Researcher: This site asks a binder to satisfy the backbone of an exposed strand while covering a greasy helical face bordered by charges. The target is UPF0215 protein PAE0952 from Pyrobaculum aerophilum.

Target sequence: MAIAESFQLSDGYSVYAGVRARRDGVVEDAAFALAKIGGTDGTSAASKILEALLRRDVSLVMLDGCIVSFYNWVDGEALYAKFKKPVACYVFEEPEGRVEEAVRKLFTDWEVRIEAIKKLGPPTVYYTKSGYKIYIRAWGIDPVDAGRAAEYCTGFGKIPEPLRVAKIIAGAARQFLKTLGKFRFLW

The starting minibinder, 88 residues long: MSEEEFKRRLLRLFLKELFRAYTKFKGIKFKSEEEFEKALDKLLEALRSSEVIIKPGLIIWDLKKLGIKIVIYLSNEEIEEIRKILAQ

In silico complex, binder last:
Amino acid sequence: MAIAESFQLSDGYSVYAGVRARRDGVVEDAAFALAKIGGTDGTSAASKILEALLRRDVSLVMLDGCIVSFYNWVDGEALYAKFKKPVACYVFEEPEGRVEEAVRKLFTDWEVRIEAIKKLGPPTVYYTKSGYKIYIRAWGIDPVDAGRAAEYCTGFGKIPEPLRVAKIIAGAARQFLKTLGKFRFLW
Amino acid sequence: MSEEEFKRRLLRLFLKELFRAYTKFKGIKFKSEEEFEKALDKLLEALRSSEVIIKPGLIIWDLKKLGIKIVIYLSNEEIEEIRKILAQ
């Protein structure tokens, strides 16, 4: 199962998309929720998606990052505690430095955000058999096993097919909501 | 506008964006927007058994022919705003 997002800063909200999909990206079911750009509701949005999609046979929840939606976040430990399913966050590009400095400058509630980001802990570096470097945070699963699971779901390159599909349908849902763009999203 | 018409318009709009994303991802190109819309009409006909279910705080698209359910969480206020926009 995978969750990814789509947004532009001017949208005000990010569209989170979850898919329950096979390792080759064939979708079984999907769900969408909104999170505020620069907000604190990323974990709540992800939780709603898991409520709609989790089934007994889901073995891993894959997240496209955990610091998302402009310094919003998804608390993987909280999701693991609530749903009792392993959770892994994947970062496929070199992580940005100075996250704490940026948060202190951008947000009046910076202390809460920094504490949440620190709770995520440092990522584990994982090298794929193809030679790609990815960064993993995991709860309820060893990061190396989360890396093997990501490779199991990857057709080519470094991005697992369920995450690729989740990103695509998040973009489609964002366009759908933008076509309806005379209303405000309430989250 | 009837509830049936609202649900029909909502389903078409949602499937249009999914179909556009899918065809772009697969490298499927159309000669014109007209040809895209014709293909979308065929998709909608094939999926005519689909059901749109509106509940407090969410919309469900039950694409029965595909065996796929899609849920979108929206506030009741957001759902009512969508009704107003589509009724224009």
């Amino acid at each position: 199962m995978a969750i990814a997002e789509s947004f532009q800063l001017s949208d005000g909200y990010s569209v989170y998309a979850g898919v329950r999909a096979r390792r080759d990206g064939v979708v079984e079911d999907a769900a969408f929720a909104l999170a505020k750009i620069g907000g604190t509701d990323g974990t709540s949005a992800a939780s709603k998606i898991l409520e709609a999609l989790l089934r007994r046979d889901v073995s891993l929840v894959m997240l496209d990052g955990c610091i998302v939606s402009f310094y919003n976040w998804v608390d993987g430990e909280a999701l693991y505690a609530k749903f009792k399913k392993p959770v892994a966050c994947y970062v496929f590009e070199e992580p940005e430095g100075r996250v704490e400095e940026a948060v202190r400058k951008l947000f009046t509630d910076w202390e809460v955000r920094i504490e949440a980001i620190k709770k995520l802990g440092p990522p584990t570096v994982y090298y794929t058999k193809s030679g790609y470097k990815i960064y993993i945070r995991a709860w309820g699963i060893d990061p190396v096993d989360a890396g093997r699971a990501a490779e199991y779901c990857t057709g080519f390159g470094k991005i697992p097919e369920p995450l690729r599909v989740a990103k695509i349908i998040a973009g489609a849902a964002r366009q759908f909501l933008k076509t309806l763009g005379k209303f405000r999203f309430l989250w | 506008m009837s509830e049936e018409e609202f649900k029909r318009r909502l389903l078409r709009l949602f499937l249009k964006e999914l179909f556009r994303a899918y065809t772009k991802f697969k490298g499927i190109k159309f000669k014109s927007e007209e040809e895209f819309e014709k293909a979308l009409d065929k998709l909608l006909e094939a999926l005519r058994s689909s059901e749109v279910i509106i509940k407090p705080g969410l919309i469900i698209w039950d694409l029965k022919k595909l065996g796929i359910k899609i849920v979108i969480y929206l506030s009741n206020e957001e759902i009512e705003e969508i009704r107003k926009i589509l009724a224009q």

Modeller: The binder's third strand pairs with target residues Asp29 to Phe32, while its first and third helices lie against the surface around target Phe176 and Leu180. All structures and binding outcomes here are computed rather than measured.

Researcher: What does E78T+L86W do in the third helix?

Modeller: It probably lowers predicted affinity, so the starting design remains the current lead. Binder Glu78 only grazes target Leu34, whereas Thr78 hydrogen-bonds to target Lys182 and the Leu186 backbone. Binder Trp86 meets target Leu180 as leucine does. Binder Leu10 loses target Phe176, but the contacts offer no clear explanation.

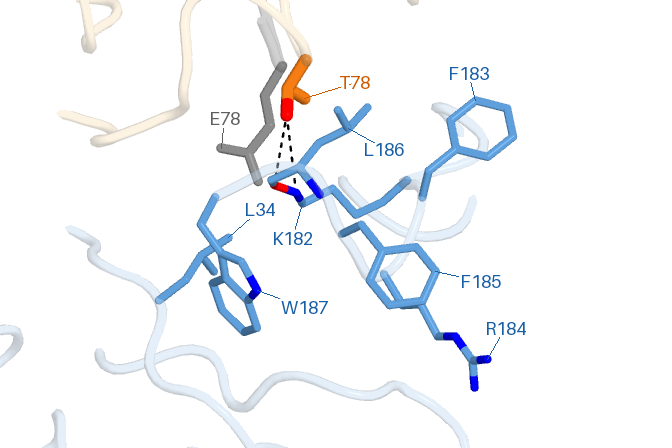
E78T near target Leu34, Lys182 and Leu186, with the old side chain gray, the new one orange and target residues blue. Here and below, any dashes link polar atoms that lie close in one sampled model; some don't hold up in repeat predictions, and the text doesn't count them.

Researcher: And V71I+E77F?

Modeller: This is expected to be a far weaker binder and is dropped. Binder Val71 pairs with the backbone of target Ala30 and Phe32, while binder Glu77 has no steady partner. The variant cannot be placed reliably on the target, so the cause stays open.

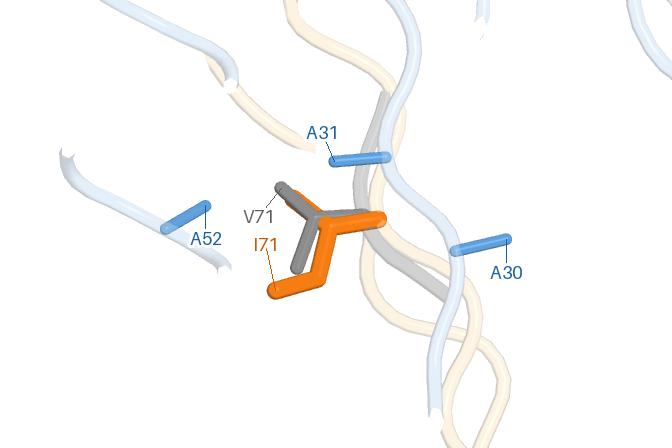
V71I beside target Ala30, Ala31 and Ala52.

Researcher: How does L13E+Y73W fare?

Modeller: Predicted affinity is lower, so the lead stands. Binder Leu13 touches target Phe176, Thr179 and Leu180, but glutamate keeps only Phe176. Binder Trp73 preserves the strand pairing and loses target Ala52. A charge against a greasy patch may be costly, though either substitution could be responsible.

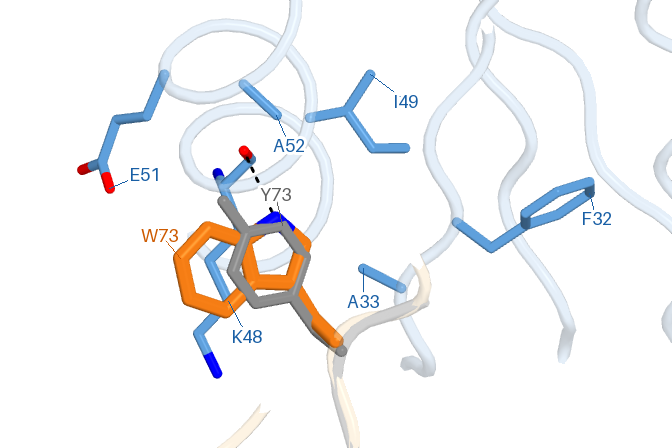
Y73W among target Phe32, Ala33, Lys48 and Ala52.

Researcher: What about F25D+I68M?

Modeller: Predicted affinity is higher, and this becomes the current lead. In the binder's first helix, Phe25 rests against target Arg164 and Ile168. Aspartate keeps the Ile168 contact and forms a salt bridge with the arginine. On the binder's third strand, Met68 touches target Val27, where isoleucine touches Glu28. The charge pair is a plausible reason, but the two effects are not separated.

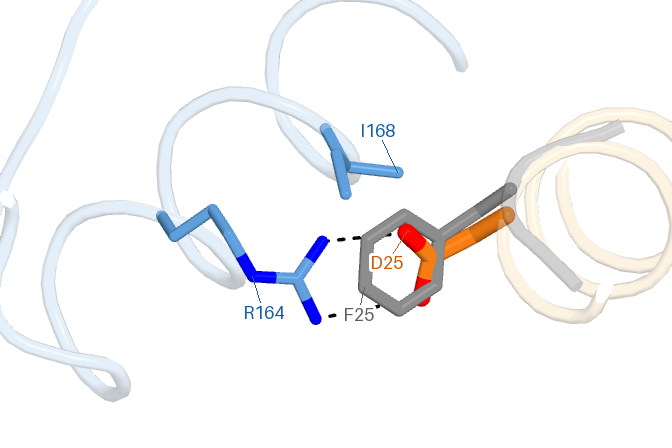
F25D with target Arg164 and Ile168.

Researcher: What follows from M68Y+K69R on that strand?

Modeller: A weaker binder is expected, so neither is kept. Binder Tyr68 trades target Val27 for Glu28. Binder Arg69 retains the backbone hydrogen bond to target Asp29 but loses the pairing with Ala30, suggesting that this end of the strand loosens.

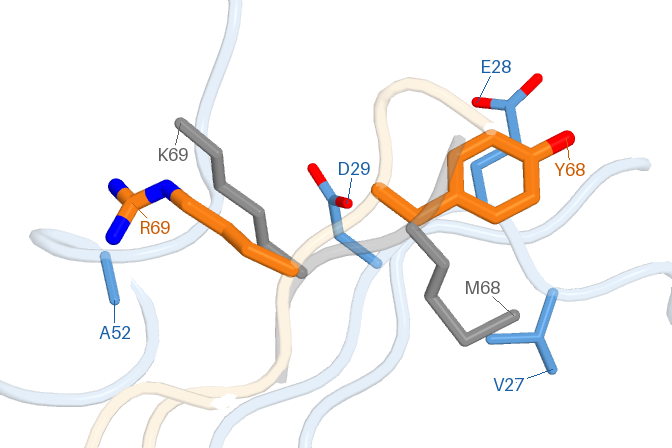
M68Y+K69R near target Val27, Glu28 and Asp29.

Researcher: And the step E78Q+K84E?

Modeller: Predicted affinity is about the same, and the lead stays. In this lead, binder Glu78 has a salt bridge to target Lys182, which glutamine gives up. Binder position 84 has no steady contact either way. A new bridge between binder Glu81 and target Arg184 may compensate.

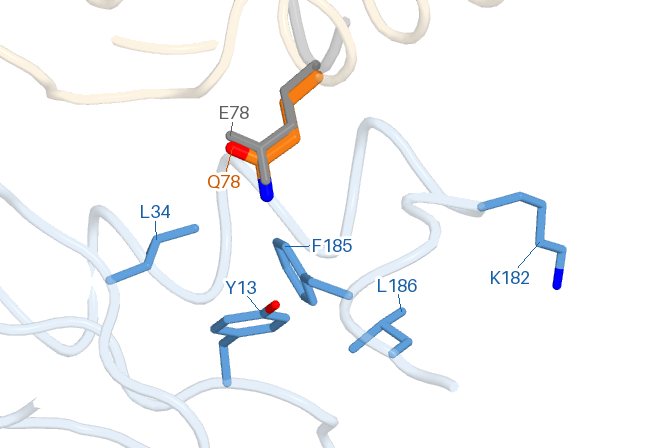
E78Q near target Leu34, Lys182 and Phe185.

Researcher: What does L13A do alone?

Modeller: It leaves predicted affinity essentially unchanged and is not adopted. Binder Ala13 still touches target Phe176 but no longer reaches Leu180. Leucine's full bulk therefore seems dispensable here.

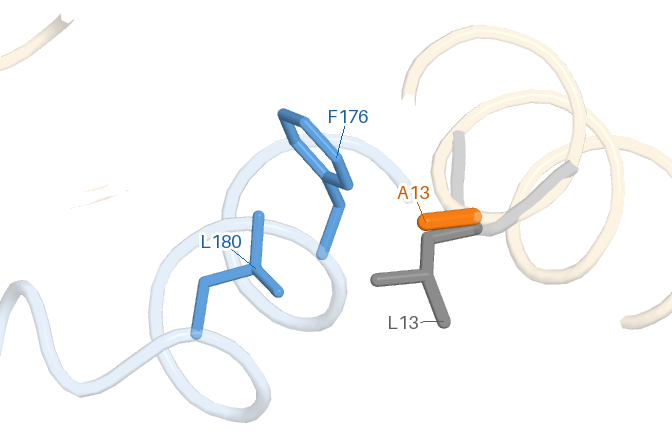
L13A beside target Phe176 and Leu180.

Researcher: How about E78D+I85Y?

Modeller: Expected binding is similar, so the lead holds. Binder Asp78 preserves the bridge to target Lys182. Binder Tyr85 keeps isoleucine's contact with target Leu180 and adds hydrogen bonds to Arg184 and the Thr179 backbone. Such bonds may do little more than replace bonds to water.

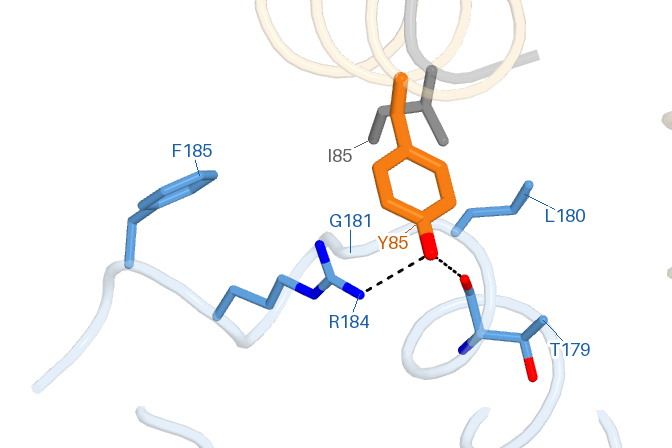
I85Y with target Thr179, Leu180 and Arg184.

Researcher: And V71Y+L74M?

Modeller: Predicted affinity hardly moves, and neither is carried forward. Binder Tyr71 keeps the strand pairing and extends to target Ala52 and Leu53. Binder loop residue 74 goes from brushing target Leu34 to lying against Lys182. Binder Ile72 meanwhile loses target Phe32, perhaps offsetting the gains.

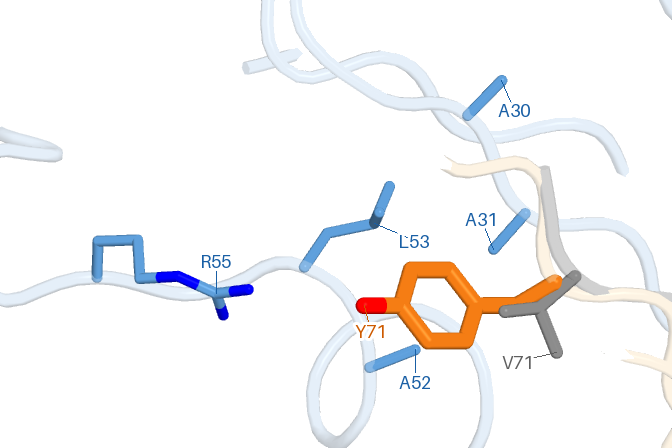
V71Y among target Ala30, Ala31, Ala52 and Leu53.

Researcher: What happens with F14S+E17H in the first helix?

Modeller: This is expected to be a stronger binder and becomes the current lead. Binder Ser14 keeps target Phe176 but gives up phenylalanine's contacts with Phe32 and Ala173. Binder His17 keeps target Gln175 and Phe176 and loses Ala172. Those losses do not explain a gain. Relief of crowding or removal of a charge beside the target's aromatic ring might.

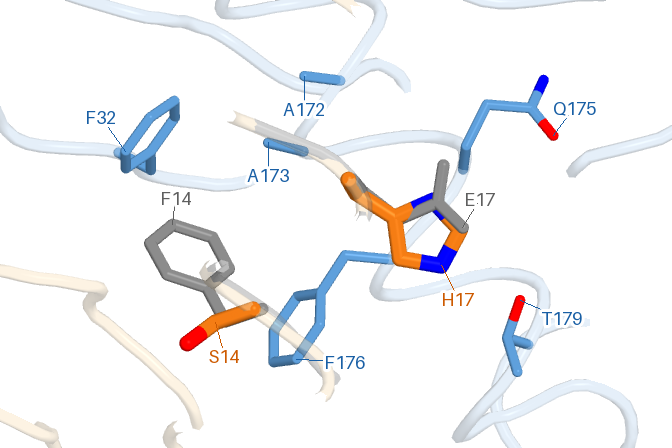
F14S+E17H near target Phe32, Ala172, Gln175 and Phe176.

Researcher: What about H17E+Y73F?

Modeller: No real change in affinity is predicted, so the lead is retained. Binder Glu17 regains target Ala172. Binder Phe73, lacking the hydroxyl, loses the hydrogen bond to the target Lys48 backbone, along with the Ala33 contact. It still pairs with target Phe32 and covers Lys48 and Ala52, so the ring may suffice.

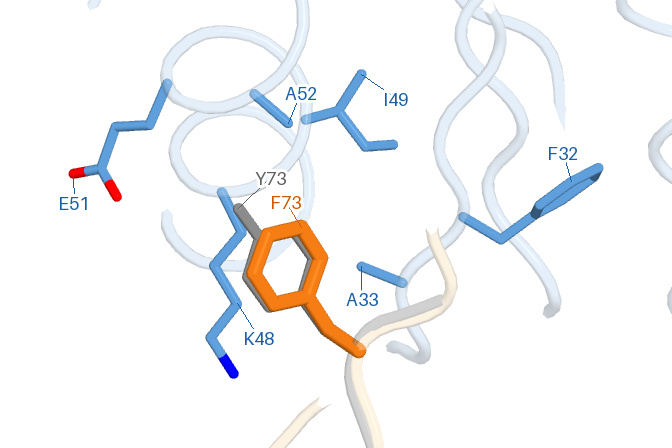
Y73F beside target Phe32, Ala33, Lys48 and Ala52.

Researcher: And I70M, in the pairing strand?

Modeller: Predicted affinity is slightly higher, making this the current lead. Both side chains sit against target Phe32, and flexible, unbranched methionine may fit the ring a little better. Elsewhere, binder Met68 gains target Glu28, binder Val71 loses target Ala31, and binder Tyr73 loses its hydrogen bond to target Lys48.

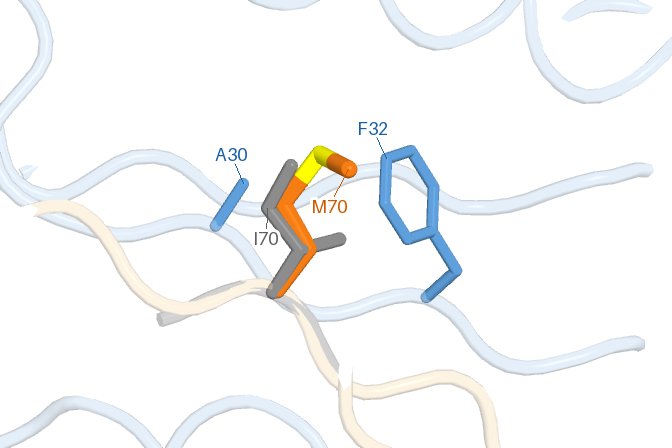
I70M with target Ala30 and Phe32.

Researcher: How does H17V+E78Q compare?

Modeller: It is expected to be a weaker binder and is set aside. In this lead, binder His17 hydrogen-bonds to target Thr179, which valine's side chain cannot do. Binder Gln78 exchanges the bridge to target Lys182 for contact with Phe185. Binder Trp61, Met70 and Ile72 also lose hydrophobic contacts, so the cost may be spread out.

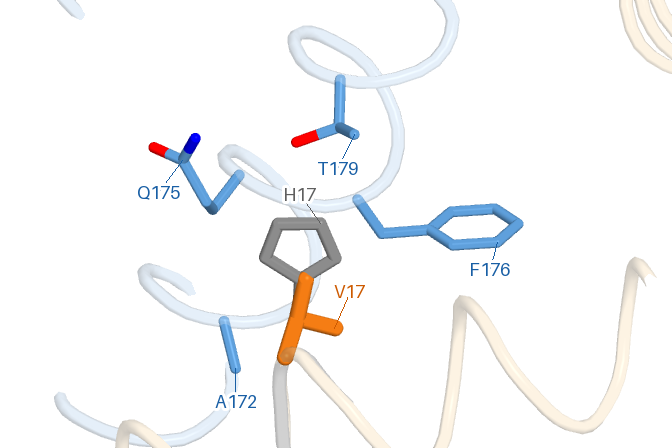
H17V near target Gln175, Phe176 and Thr179.

Researcher: And H17E by itself?

Modeller: Predicted affinity is slightly lower, so binder His17 stays. Glutamate gains target Ala172 but loses the Thr179 hydrogen bond, suggesting that this bond helps modestly. Farther away, binder Glu78 loses its bridge to target Lys182 as binder Glu81 forms one with target Arg184.

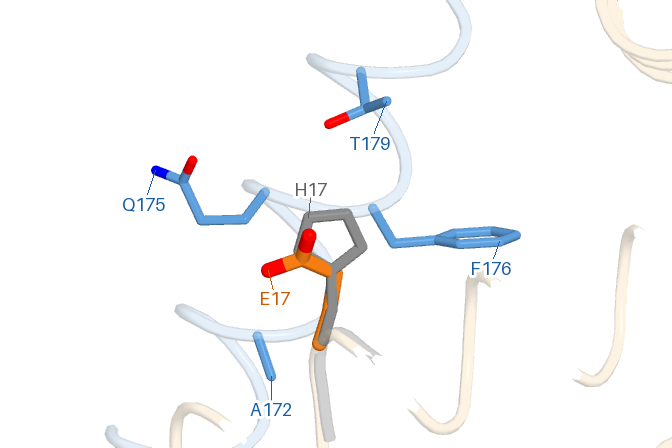
H17E near target Ala172, Gln175, Phe176 and Thr179.

Researcher: What does W61F do in the second strand?

Modeller: It lowers predicted affinity and is not kept. Binder Trp61 rests against target Phe176, which the smaller ring scarcely reaches, and binder Met70 loses target Phe32. Tryptophan's size seems to help fill this part of the interface.

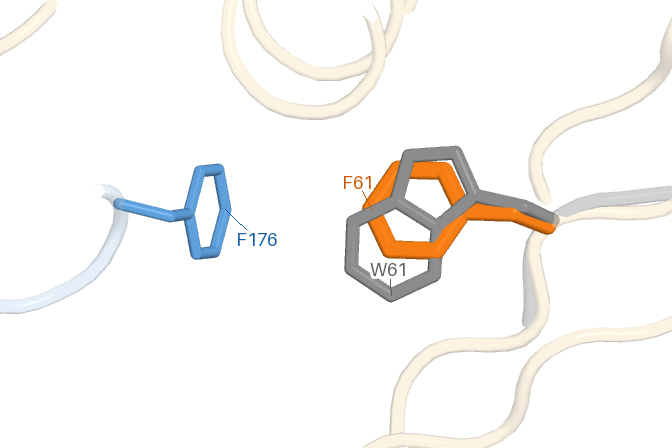
W61F beside target Phe176.

Researcher: And L13E+E78Q?

Modeller: A far weaker binder is expected, and the lead is unchanged. In the lead, binder Leu13 covers target Phe176, Thr179 and Leu180, and binder Glu78 bridges to target Lys182. The variant has no trustworthy modelled arrangement, so its contacts are unknown. Both steps containing L13E lose ground while alanine is tolerated, which points toward the charge, although L13E never appears alone.

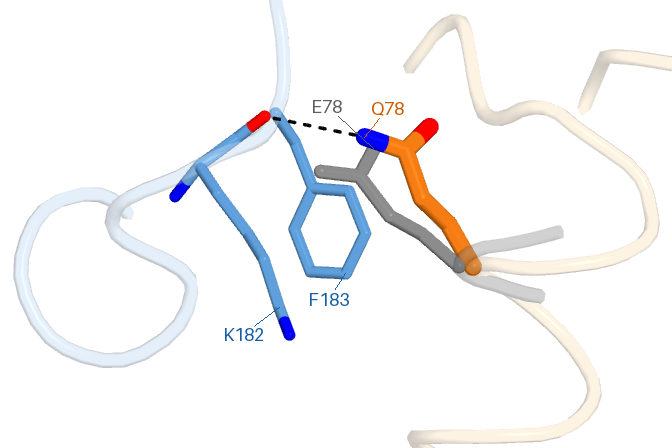
E78Q near target Lys182 and Phe183, with the old binder laid onto the new pose.

Researcher: Which design ranks highest overall?

Modeller: The one carrying F14S+E17H+F25D+I68M+I70M, whose predicted affinity is far higher than that of the start.

Its sequence: MSEEEFKRRLLRLSLKHLFRAYTKDKGIKFKSEEEFEKALDKLLEALRSSEVIIKPGLIIWDLKKLGMKMVIYLSNEEIEEIRKILAQ

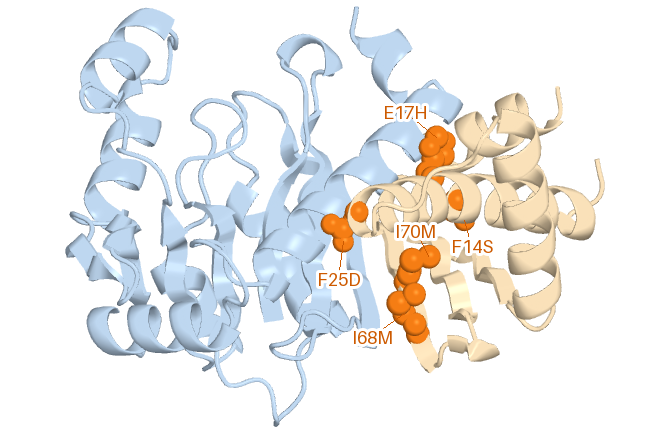
The final complex, with the target pale blue, the binder pale orange and side chains that differ from the start as orange spheres.

Researcher: So what does this target want from a binder?

Modeller: The predictions favor backbone pairing from binder Lys69, Val71 and Tyr73 to the target strand, with methionines at binder positions 68 and 70 against target Val27 and Phe32. Around target Phe176, they favor the binder's large Trp61, a nonpolar residue at 13, and small Ser14 together with His17, which can hydrogen-bond to target Thr179. Binder Ile82, Ile85 and Leu86 supply a greasy surface for target Leu180.

At the edges, binder Asp25 complements target Arg164, while the bridge from binder position 78 to target Lys182 appears replaceable. Extra reach from tyrosine at binder position 71 or 85 brings no predicted gain in the pairs tried. The predictions argue against shrinking binder Trp61 and, less directly, against loosening the strand pairing or placing an acid at binder position 13.